The target is a PTS EIIA type-4 domain-containing protein from a Gemmatimonadota bacterium.

Target sequence: MSDRGGVAPPTAGDRVASTVDAADQGRELPAPARGVVLAHGGLAEALVAAVRQIAGATHDALVAVSHDGEGREELCARAMSELRGPRSLLFTDLPSGGCHLAALIVTRQRPDVPVITGVNLPMLLDFVFNRRLEFDELVPRLAVKGQVAIAGNRPRPQLR

Starting minibinder: MTADELLDEMAEIFEEFEEKGMSEEEKDKAKEKLEKVAEKAEDSEEGKELLDEVKKMLEWLKRL

Here is the predicted structure of the unmutated complex.
């Protein structure tokens, strides 16, 4: 029965089909990235918990690694152990200091892992919904999303 | 000097800075040490890839 699917000669559709190119459309999204949040004190856990509360079930998307007084080698080992799966990304709290240096040291061994500093809640919320993007698009997007969420108002004059 | 060795020096600078309390005196010491790391980085092929990071860290310390 399925041998009657002997398809018409491919010559009729060769230009239009470029059948190899049409078949490519099913593979455009990478595996979802895992985000590792590396931050001082309890900040990493608090950020990850807040994302889970706001965005729902994101257990595989983010993990917290706290820098809480341990030595550099222990911090690097903990961060390295969380870079799991086909794609990982590091978030750090400050553009310098112990967490960021640990991320730079670790990514020397894992050059496939980008580092983004200045992590905030809007950045991580955007990450969990966009973590299938290619890193060349994802990383600059995340930086912008974190930045545009920062705003302030002047104090209002008190009228009486 | 290799990139790994330079990163280790940078990490030691910030470990000491964070440990001793981030006074103006300790900021000045960290800046001086990072400037020396930048000089070492310029003198090596691997080290040059770190120059942007060292500059960012120096700028951050100046604003801190």
């Amino acid at each position: 029965m399925s041998d009657r699917g002997g398809v018409a000669p491919p010559t009729a559709g060769d230009r239009v089909a470029s059948t190899v190119d049409a078949a490519d459309q099913g593979r455009e999204l990478p595996a979802p990235a895992r985000g590792v949040v590396l931050a001082h004190g309890g900040l990493a856990e608090a950020l990850v918990a807040a994302v889970r509360q706001i965005a729902g079930a994101t257990h595989d998307a983010l993990v917290a690694v706290s820098h809480d007084g341990e030595g550099r080698e222990e911090l690097c080992a903990r961060a390295m152990s969380e870079l799991r799966g086909p794609r990982s990304l590091l978030f750090t709290d400050l553009p310098s200091g112990g967490c960021h240096l640990a991320a730079l040291i670790v990514t020397r061994q894992r050059p496939d892992v980008p580092v983004i500093t200045g992590v905030n809640l809007p950045m991580l919320l955007d990450f969990v919904f966009n973590r299938r993007l290619e890193f060349d698009e994802l990383v600059p997007r995340l930086a912008v999303k974190g930045q545009v969420a920062i705003a302030g108002n002047r104090p209002r004059p008190q009228l009486r | 000097m290799t990139a790994d060795e330079l990163l280790d020096e940078m990490a030691e600078i910030f470990e000491e800075f964070e440990e001793k309390g981030m006074s103006e005196e300790e900021k000045d010491k960290a800046k001086e040490k990072l400037e020396k790391v930048a000089e070492k980085a310029e003198d090596s092929e691997e080290g040059k890839e770190l120059l942007d990071e060292v500059k960012k860290m120096l700028e951050w310390l100046k604003r801190l």

All structures and mutation effects here are computed rather than measured, with each effect inferred from how a structure predictor scores the interface.

The first step, A11E+E18K, is predicted to weaken binding sharply. In the binder's first helix, Ala11 sits against the target's Arg72 and Leu101, while Glu18 hydrogen-bonds to the backbone of target Gly98. The mutant cannot be placed reliably; crowding at position 11 or charge reversal at 18 could be responsible.

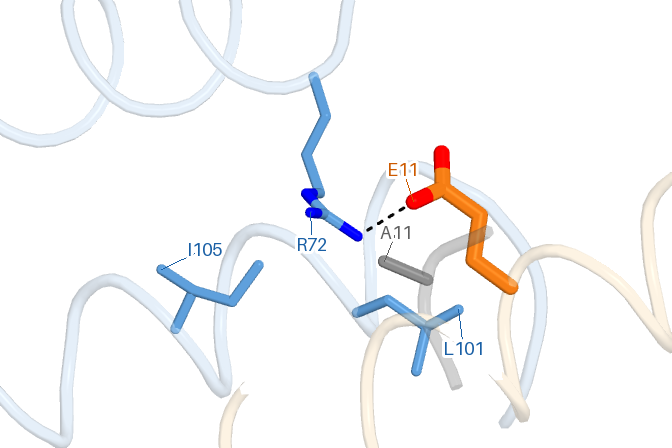
A11E, with the old side chain in gray, the new one in orange, and target Arg72, Leu101 and Ile105 in blue. Dashes in these pictures mark polar contacts in a single prediction; the description keeps to bonds found in a majority of the models.

D8A+E12G+E15R+E53N is far inferior by the score, with no dependable pose. Binder Glu15 originally forms a salt bridge with target Arg72, which Asp8 and Glu12 also graze. Removing these acids and adding a positive charge probably suits that arginine poorly, though changing binder Glu53, which rests on target Leu104, may also matter.

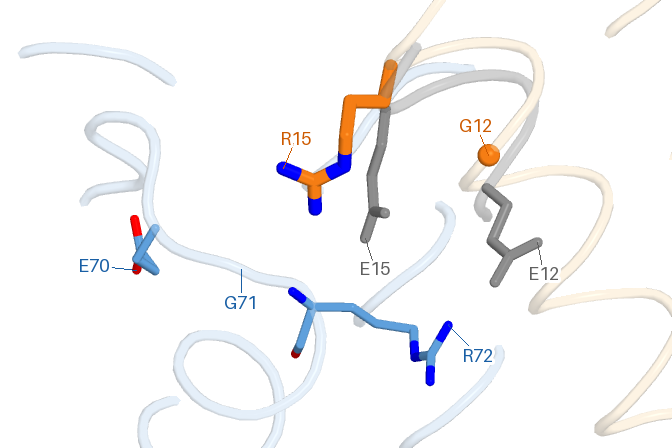
E15R and E12G beside target Glu70, Gly71 and Arg72.

With E15Q+M57W, predicted binding is greatly reduced and the binder's placement becomes uncertain. Glutamine lacks the charge that pairs with target Arg72. In the binder's third helix, tryptophan may be too bulky for the spot Met57 occupies against target Ser96 and Leu101.

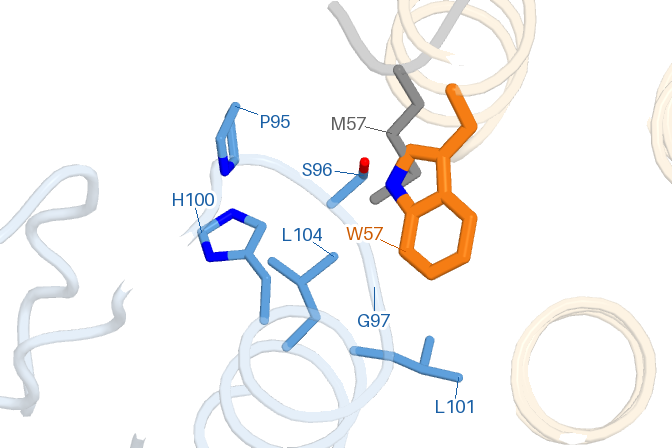
M57W among target Pro95, Ser96, Gly97, His100, Leu101 and Leu104.

D8Q+E18L is expected to reduce affinity. No trustworthy pose emerges, but binder Asp8 only skims the target to begin with, whereas a leucine side chain cannot reproduce Glu18's hydrogen bond to target Gly98. That makes E18L the likelier cause.

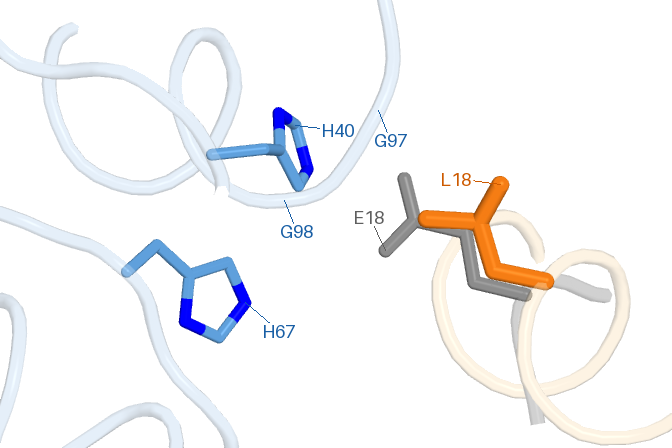
E18L, overlaid on the earlier design's pose, near target His40, His67, Gly97 and Gly98.

Next, D8M+E15N+F17L+L61I is inferior by the score. Binder Met8 gains packing against target Arg72 and Ile105, but Asn15 gives up the Arg72 salt bridge, and binder Met57 loses its packing on target Ser96. These losses may outweigh the gain. Binder positions 17 and 61 have no lasting contact with the target before or after.

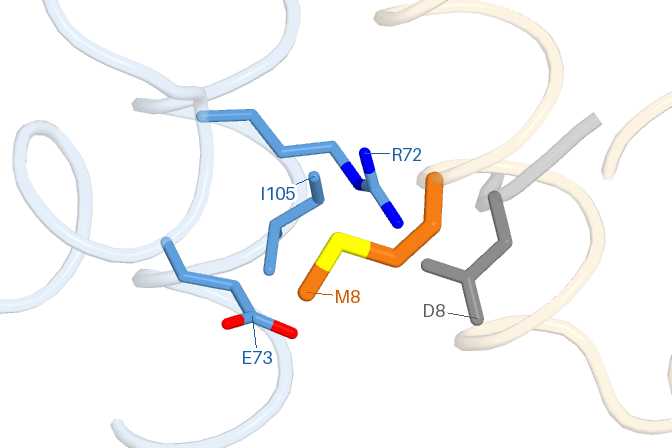
D8M alongside target Arg72, Glu73 and Ile105.

L7K+F14L is predicted to weaken binding substantially. Binder Leu7 nestles against target Leu104, Ile105 and Arg108, and Phe14 covers target Ser96, Gly97 and Leu101. The mutant's pose is unresolved, but lysine seems a poor match for a greasy patch bordered by arginine, and leucine offers less surface than phenylalanine.

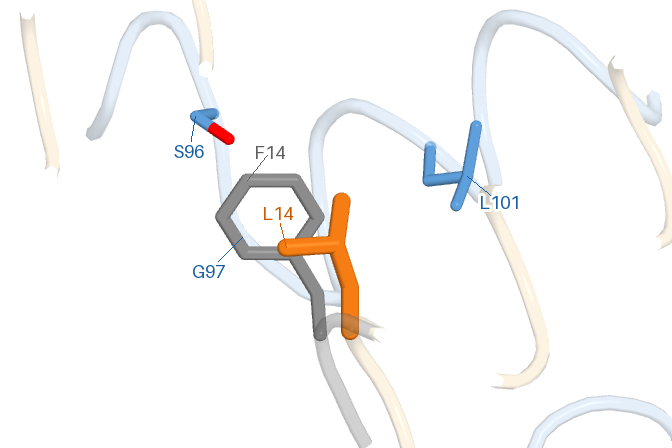
F14L with target Ser96, Gly97 and Leu101.

For E18L+E49D, predicted binding is much reduced, again without a reliable pose. Leucine removes the group that bonds to target Gly98, while the shorter aspartate may struggle to maintain binder Glu49's salt bridge to target Arg108.

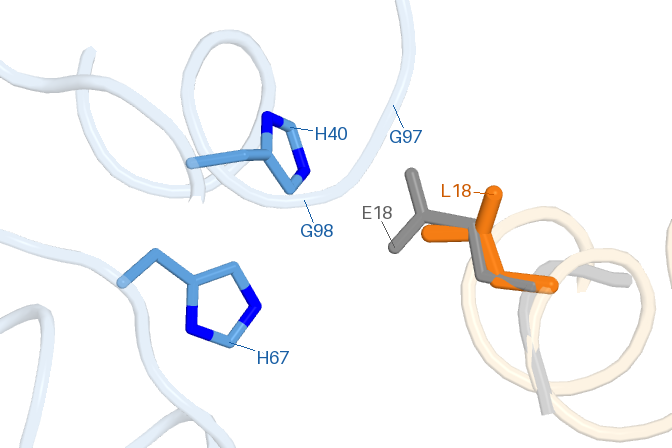
E18L, superimposed on the earlier design's pose, with target His40, His67, Gly97 and Gly98.

F14M+E49R is expected to reduce affinity. Binder Met14 still lies against target Ser96 and Leu101 but loses the ring's contact with Gly97. Binder Arg49 no longer engages the target, as one might expect when an acid paired with target Arg108 turns positive.

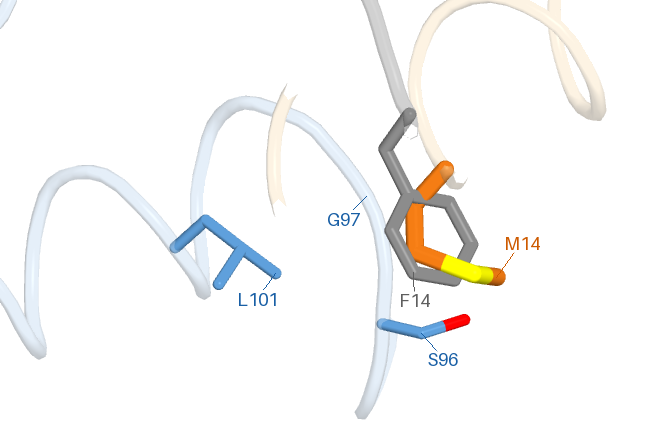
F14M next to target Ser96, Gly97 and Leu101.

The pair D8Q+E53I is far inferior by the score and leaves the binding geometry uncertain. Binder Asp8 only brushes target Arg72 and Ile105, and Glu53 leans on target Leu104, seemingly a reasonable neighbor for isoleucine. The contacts do not explain this result.

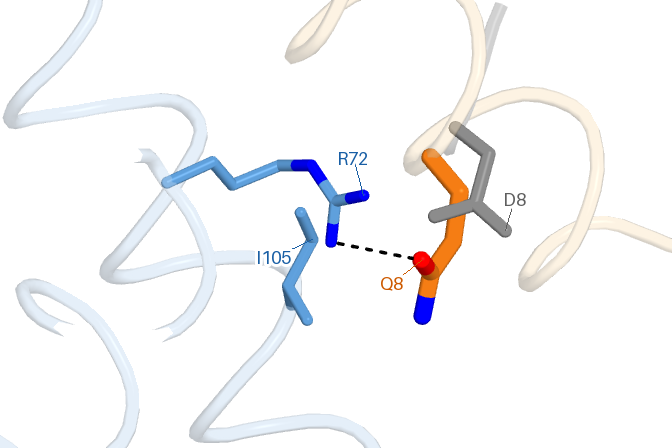
D8Q near target Arg72 and Ile105.

M57H+W60F is predicted to strengthen binding, and it replaces the starting design as the current lead. Binder His57 keeps methionine's packing against target Ser96 and Leu101 and adds a hydrogen bond to the Gly97 backbone. The smaller Phe60 retains target Ser96 but lets go of Leu94 and Pro95. The first helix adjusts too: Glu12 replaces Ala11 in packing against target Arg72, and Phe14 comes off target Ser96. The new hydrogen bond plausibly helps, though neither mutation is tested alone.

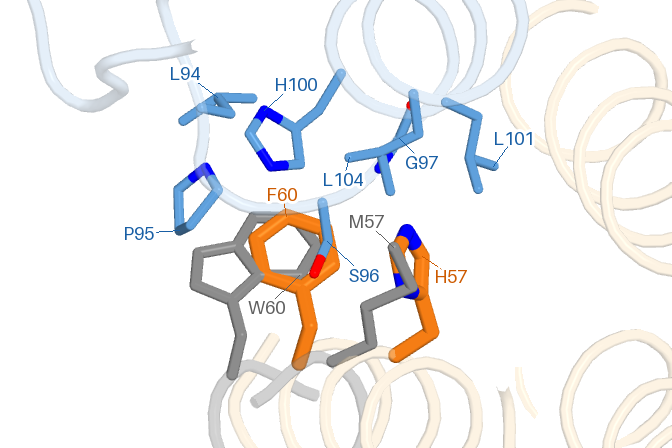
M57H and W60F with target Leu94, Pro95, Ser96, Gly97 and Leu101.

L7M+E18D is expected to reduce affinity considerably. Binder Met7 holds on to target Leu104 and Ile105 but loses Arg108. In the current lead, Glu18 hydrogen-bonds to target His40 as well as Gly98; Asp18 bonds to target His67 instead. Since the charge is preserved, side-chain reach may matter here.

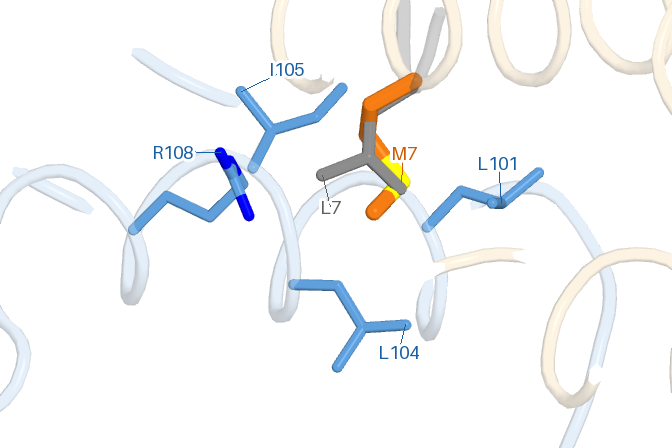
L7M amid target Leu101, Leu104, Ile105 and Arg108.

With E12D+E15N, predicted binding is greatly improved, and both mutations join the current lead. Binder Asp12 takes over the salt bridge to target Arg72, while Asn15 hydrogen-bonds to target His67. Binder Asp8 and Ala11 now pack against Arg72, with Asp8 adding a backbone hydrogen bond. E15N appeared earlier in an inferior combination, so its value may depend on context, such as having Asp12 to pair with the arginine.

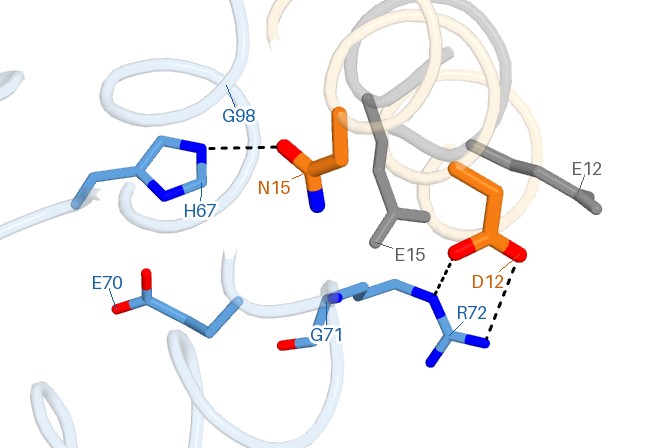
E15N and E12D beside target His67, Glu70, Gly71, Arg72 and Gly98.

A3Y+L7V+E18R+E46Y is predicted to weaken binding severely, and no convincing complex forms. Binder Glu18 by now bonds to target His40, His67 and Gly98, a network that arginine is unlikely to preserve. Tyr46 cannot keep Glu46's salt bridge to target Arg108, Val7 shortens a packing side chain, and Tyr3 adds bulk at the interface's edge.

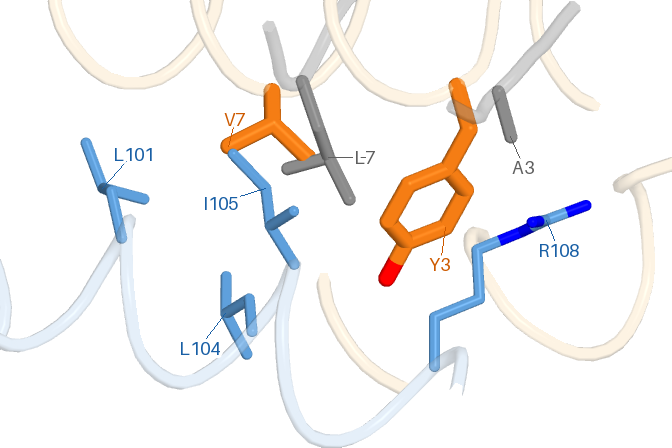
L7V and A3Y with target Leu101, Leu104, Ile105 and Arg108.

D12W+K56Y proves far inferior by the score. Binder Trp12 still lies against target Arg72, but the salt bridge disappears, as does the backbone hydrogen bond between binder Asp8 and that arginine. New packing of binder Tyr56 on target Pro95 apparently fails to compensate.

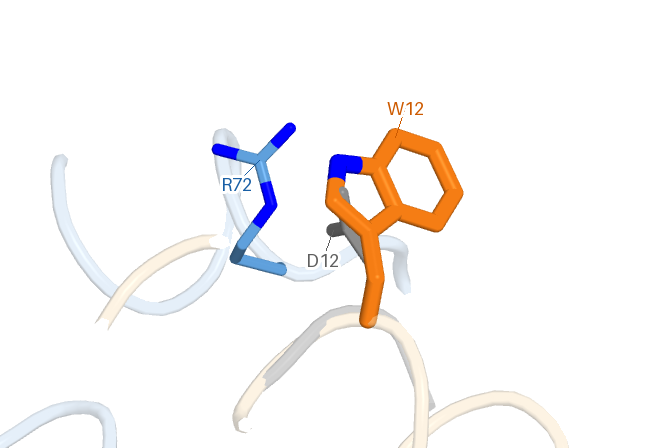
D12W next to target Arg72.

D4E+D8M+E19R+V54I is expected to enhance affinity, and all four mutations are carried forward. Binder position 4 trades a salt bridge with target Arg108 for a hydrogen bond to Gln109. Met8 gives up the salt bridge Asp8 has acquired with target Arg72 but keeps the packing and backbone hydrogen bond. Binder position 19 still only grazes target Gly69, and 54 makes no steady contact. These changes offer no clear explanation for the gain.

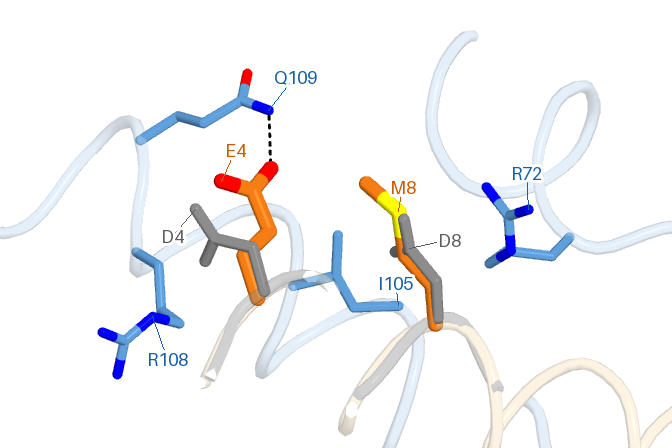
D8M and D4E near target Arg72, Ile105, Arg108 and Gln109.

After E18H+E53L, predicted binding is strongly reduced and the pose is unreliable. Histidine probably cannot stand in for the binder carboxylate that links target His40, His67 and Gly98. Leu53 may contribute too, since every variant replacing binder Glu53 beside target Leu104 fares badly, though always with other mutations present.

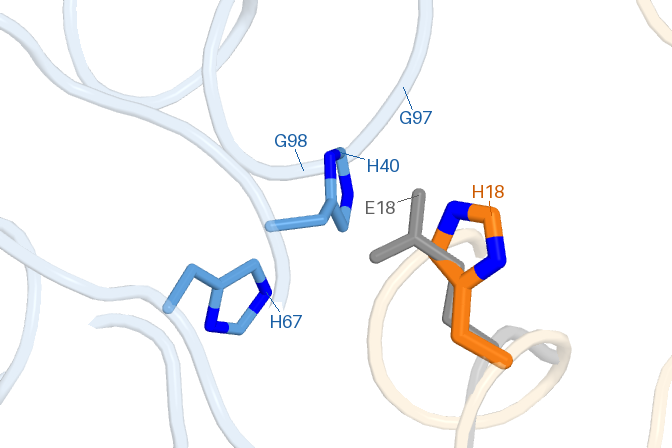
E18H, laid over the earlier design's pose, beside target His40, His67, Gly97 and Gly98.

F14Q+K56Q is markedly inferior by the score. Binder Gln14 still meets target Gly97 and Leu101, and position 56 stays at the fringe by target Ser96. Although binder Met8 picks up target Ile105, His57 loses its hydrogen bond to target Gly97. The aromatic ring may supply nonpolar packing that also helps position His57.

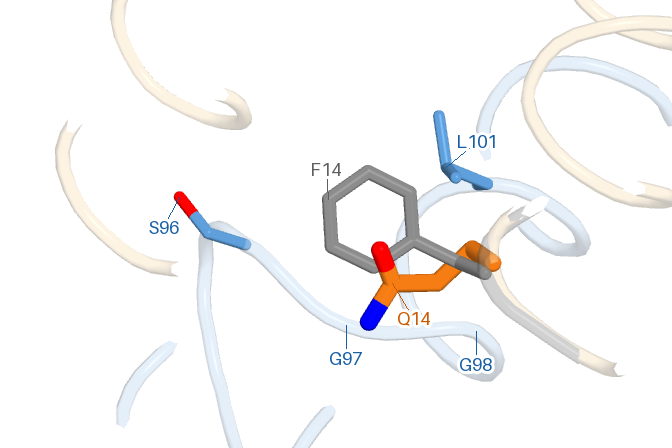
F14Q with target Ser96, Gly97, Gly98 and Leu101.

A3W+L7F is predicted to weaken binding greatly, leaving no credible pose. Phenylalanine may overfill binder Leu7's seat on target Leu104, Ile105 and Arg108, and tryptophan may crowd the nearby edge where Ala3 only just reaches that arginine.

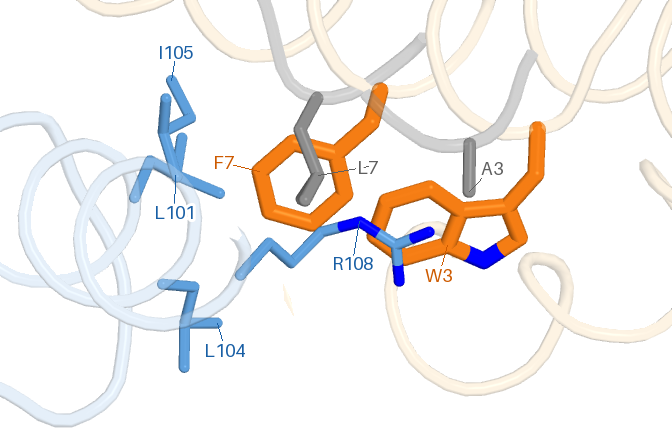
L7F and A3W alongside target Leu101, Leu104, Ile105 and Arg108.

The best design overall carries D4E+D8M+E12D+E15N+E19R+V54I+M57H+W60F. It is far superior to the start by the score, and its interface is confidently predicted.

Final sequence: MTAEELLMEMADIFNEFERKGMSEEEKDKAKEKLEKVAEKAEDSEEGKELLDEIKKHLEFLKRL

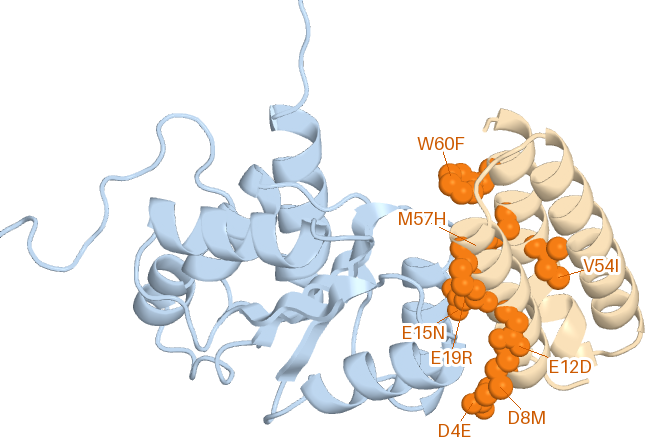
The final complex, with the target in pale blue, the binder in pale orange, and side chains that differ from the start as orange spheres.

Against this target, the predictions favor nonpolar packing flanked by well-placed polar groups, all presented by the binder's first and third helices. Binder Leu7, Met10 and Phe14 cover the target's Leu101, Leu104 and Ile105, with leucine preferred at 7 and an aromatic ring at 14. Glutamate at 18 reaches target His40, His67 and the Gly98 backbone. Target Arg72 is best served by an acid, here binder Asp12, with Met8 and a small Ala11 packed alongside, leaving Asn15 to bond with target His67. Binder Glu4 adds a hydrogen bond to target Gln109.

On the third helix, the favored arrangement has His57 bonding to the target's Gly97 backbone, Phe60 on target Ser96, Glu53 on target Leu104, and Glu46 and Glu49 paired with target Arg108. The predictions argue against replacing binder Leu7, Phe14, Glu18 or Glu53, facing the target's arginines with positive charges, or leaving Arg72 without a salt bridge. Because every step combines mutations, each of these single-position preferences remains an inference.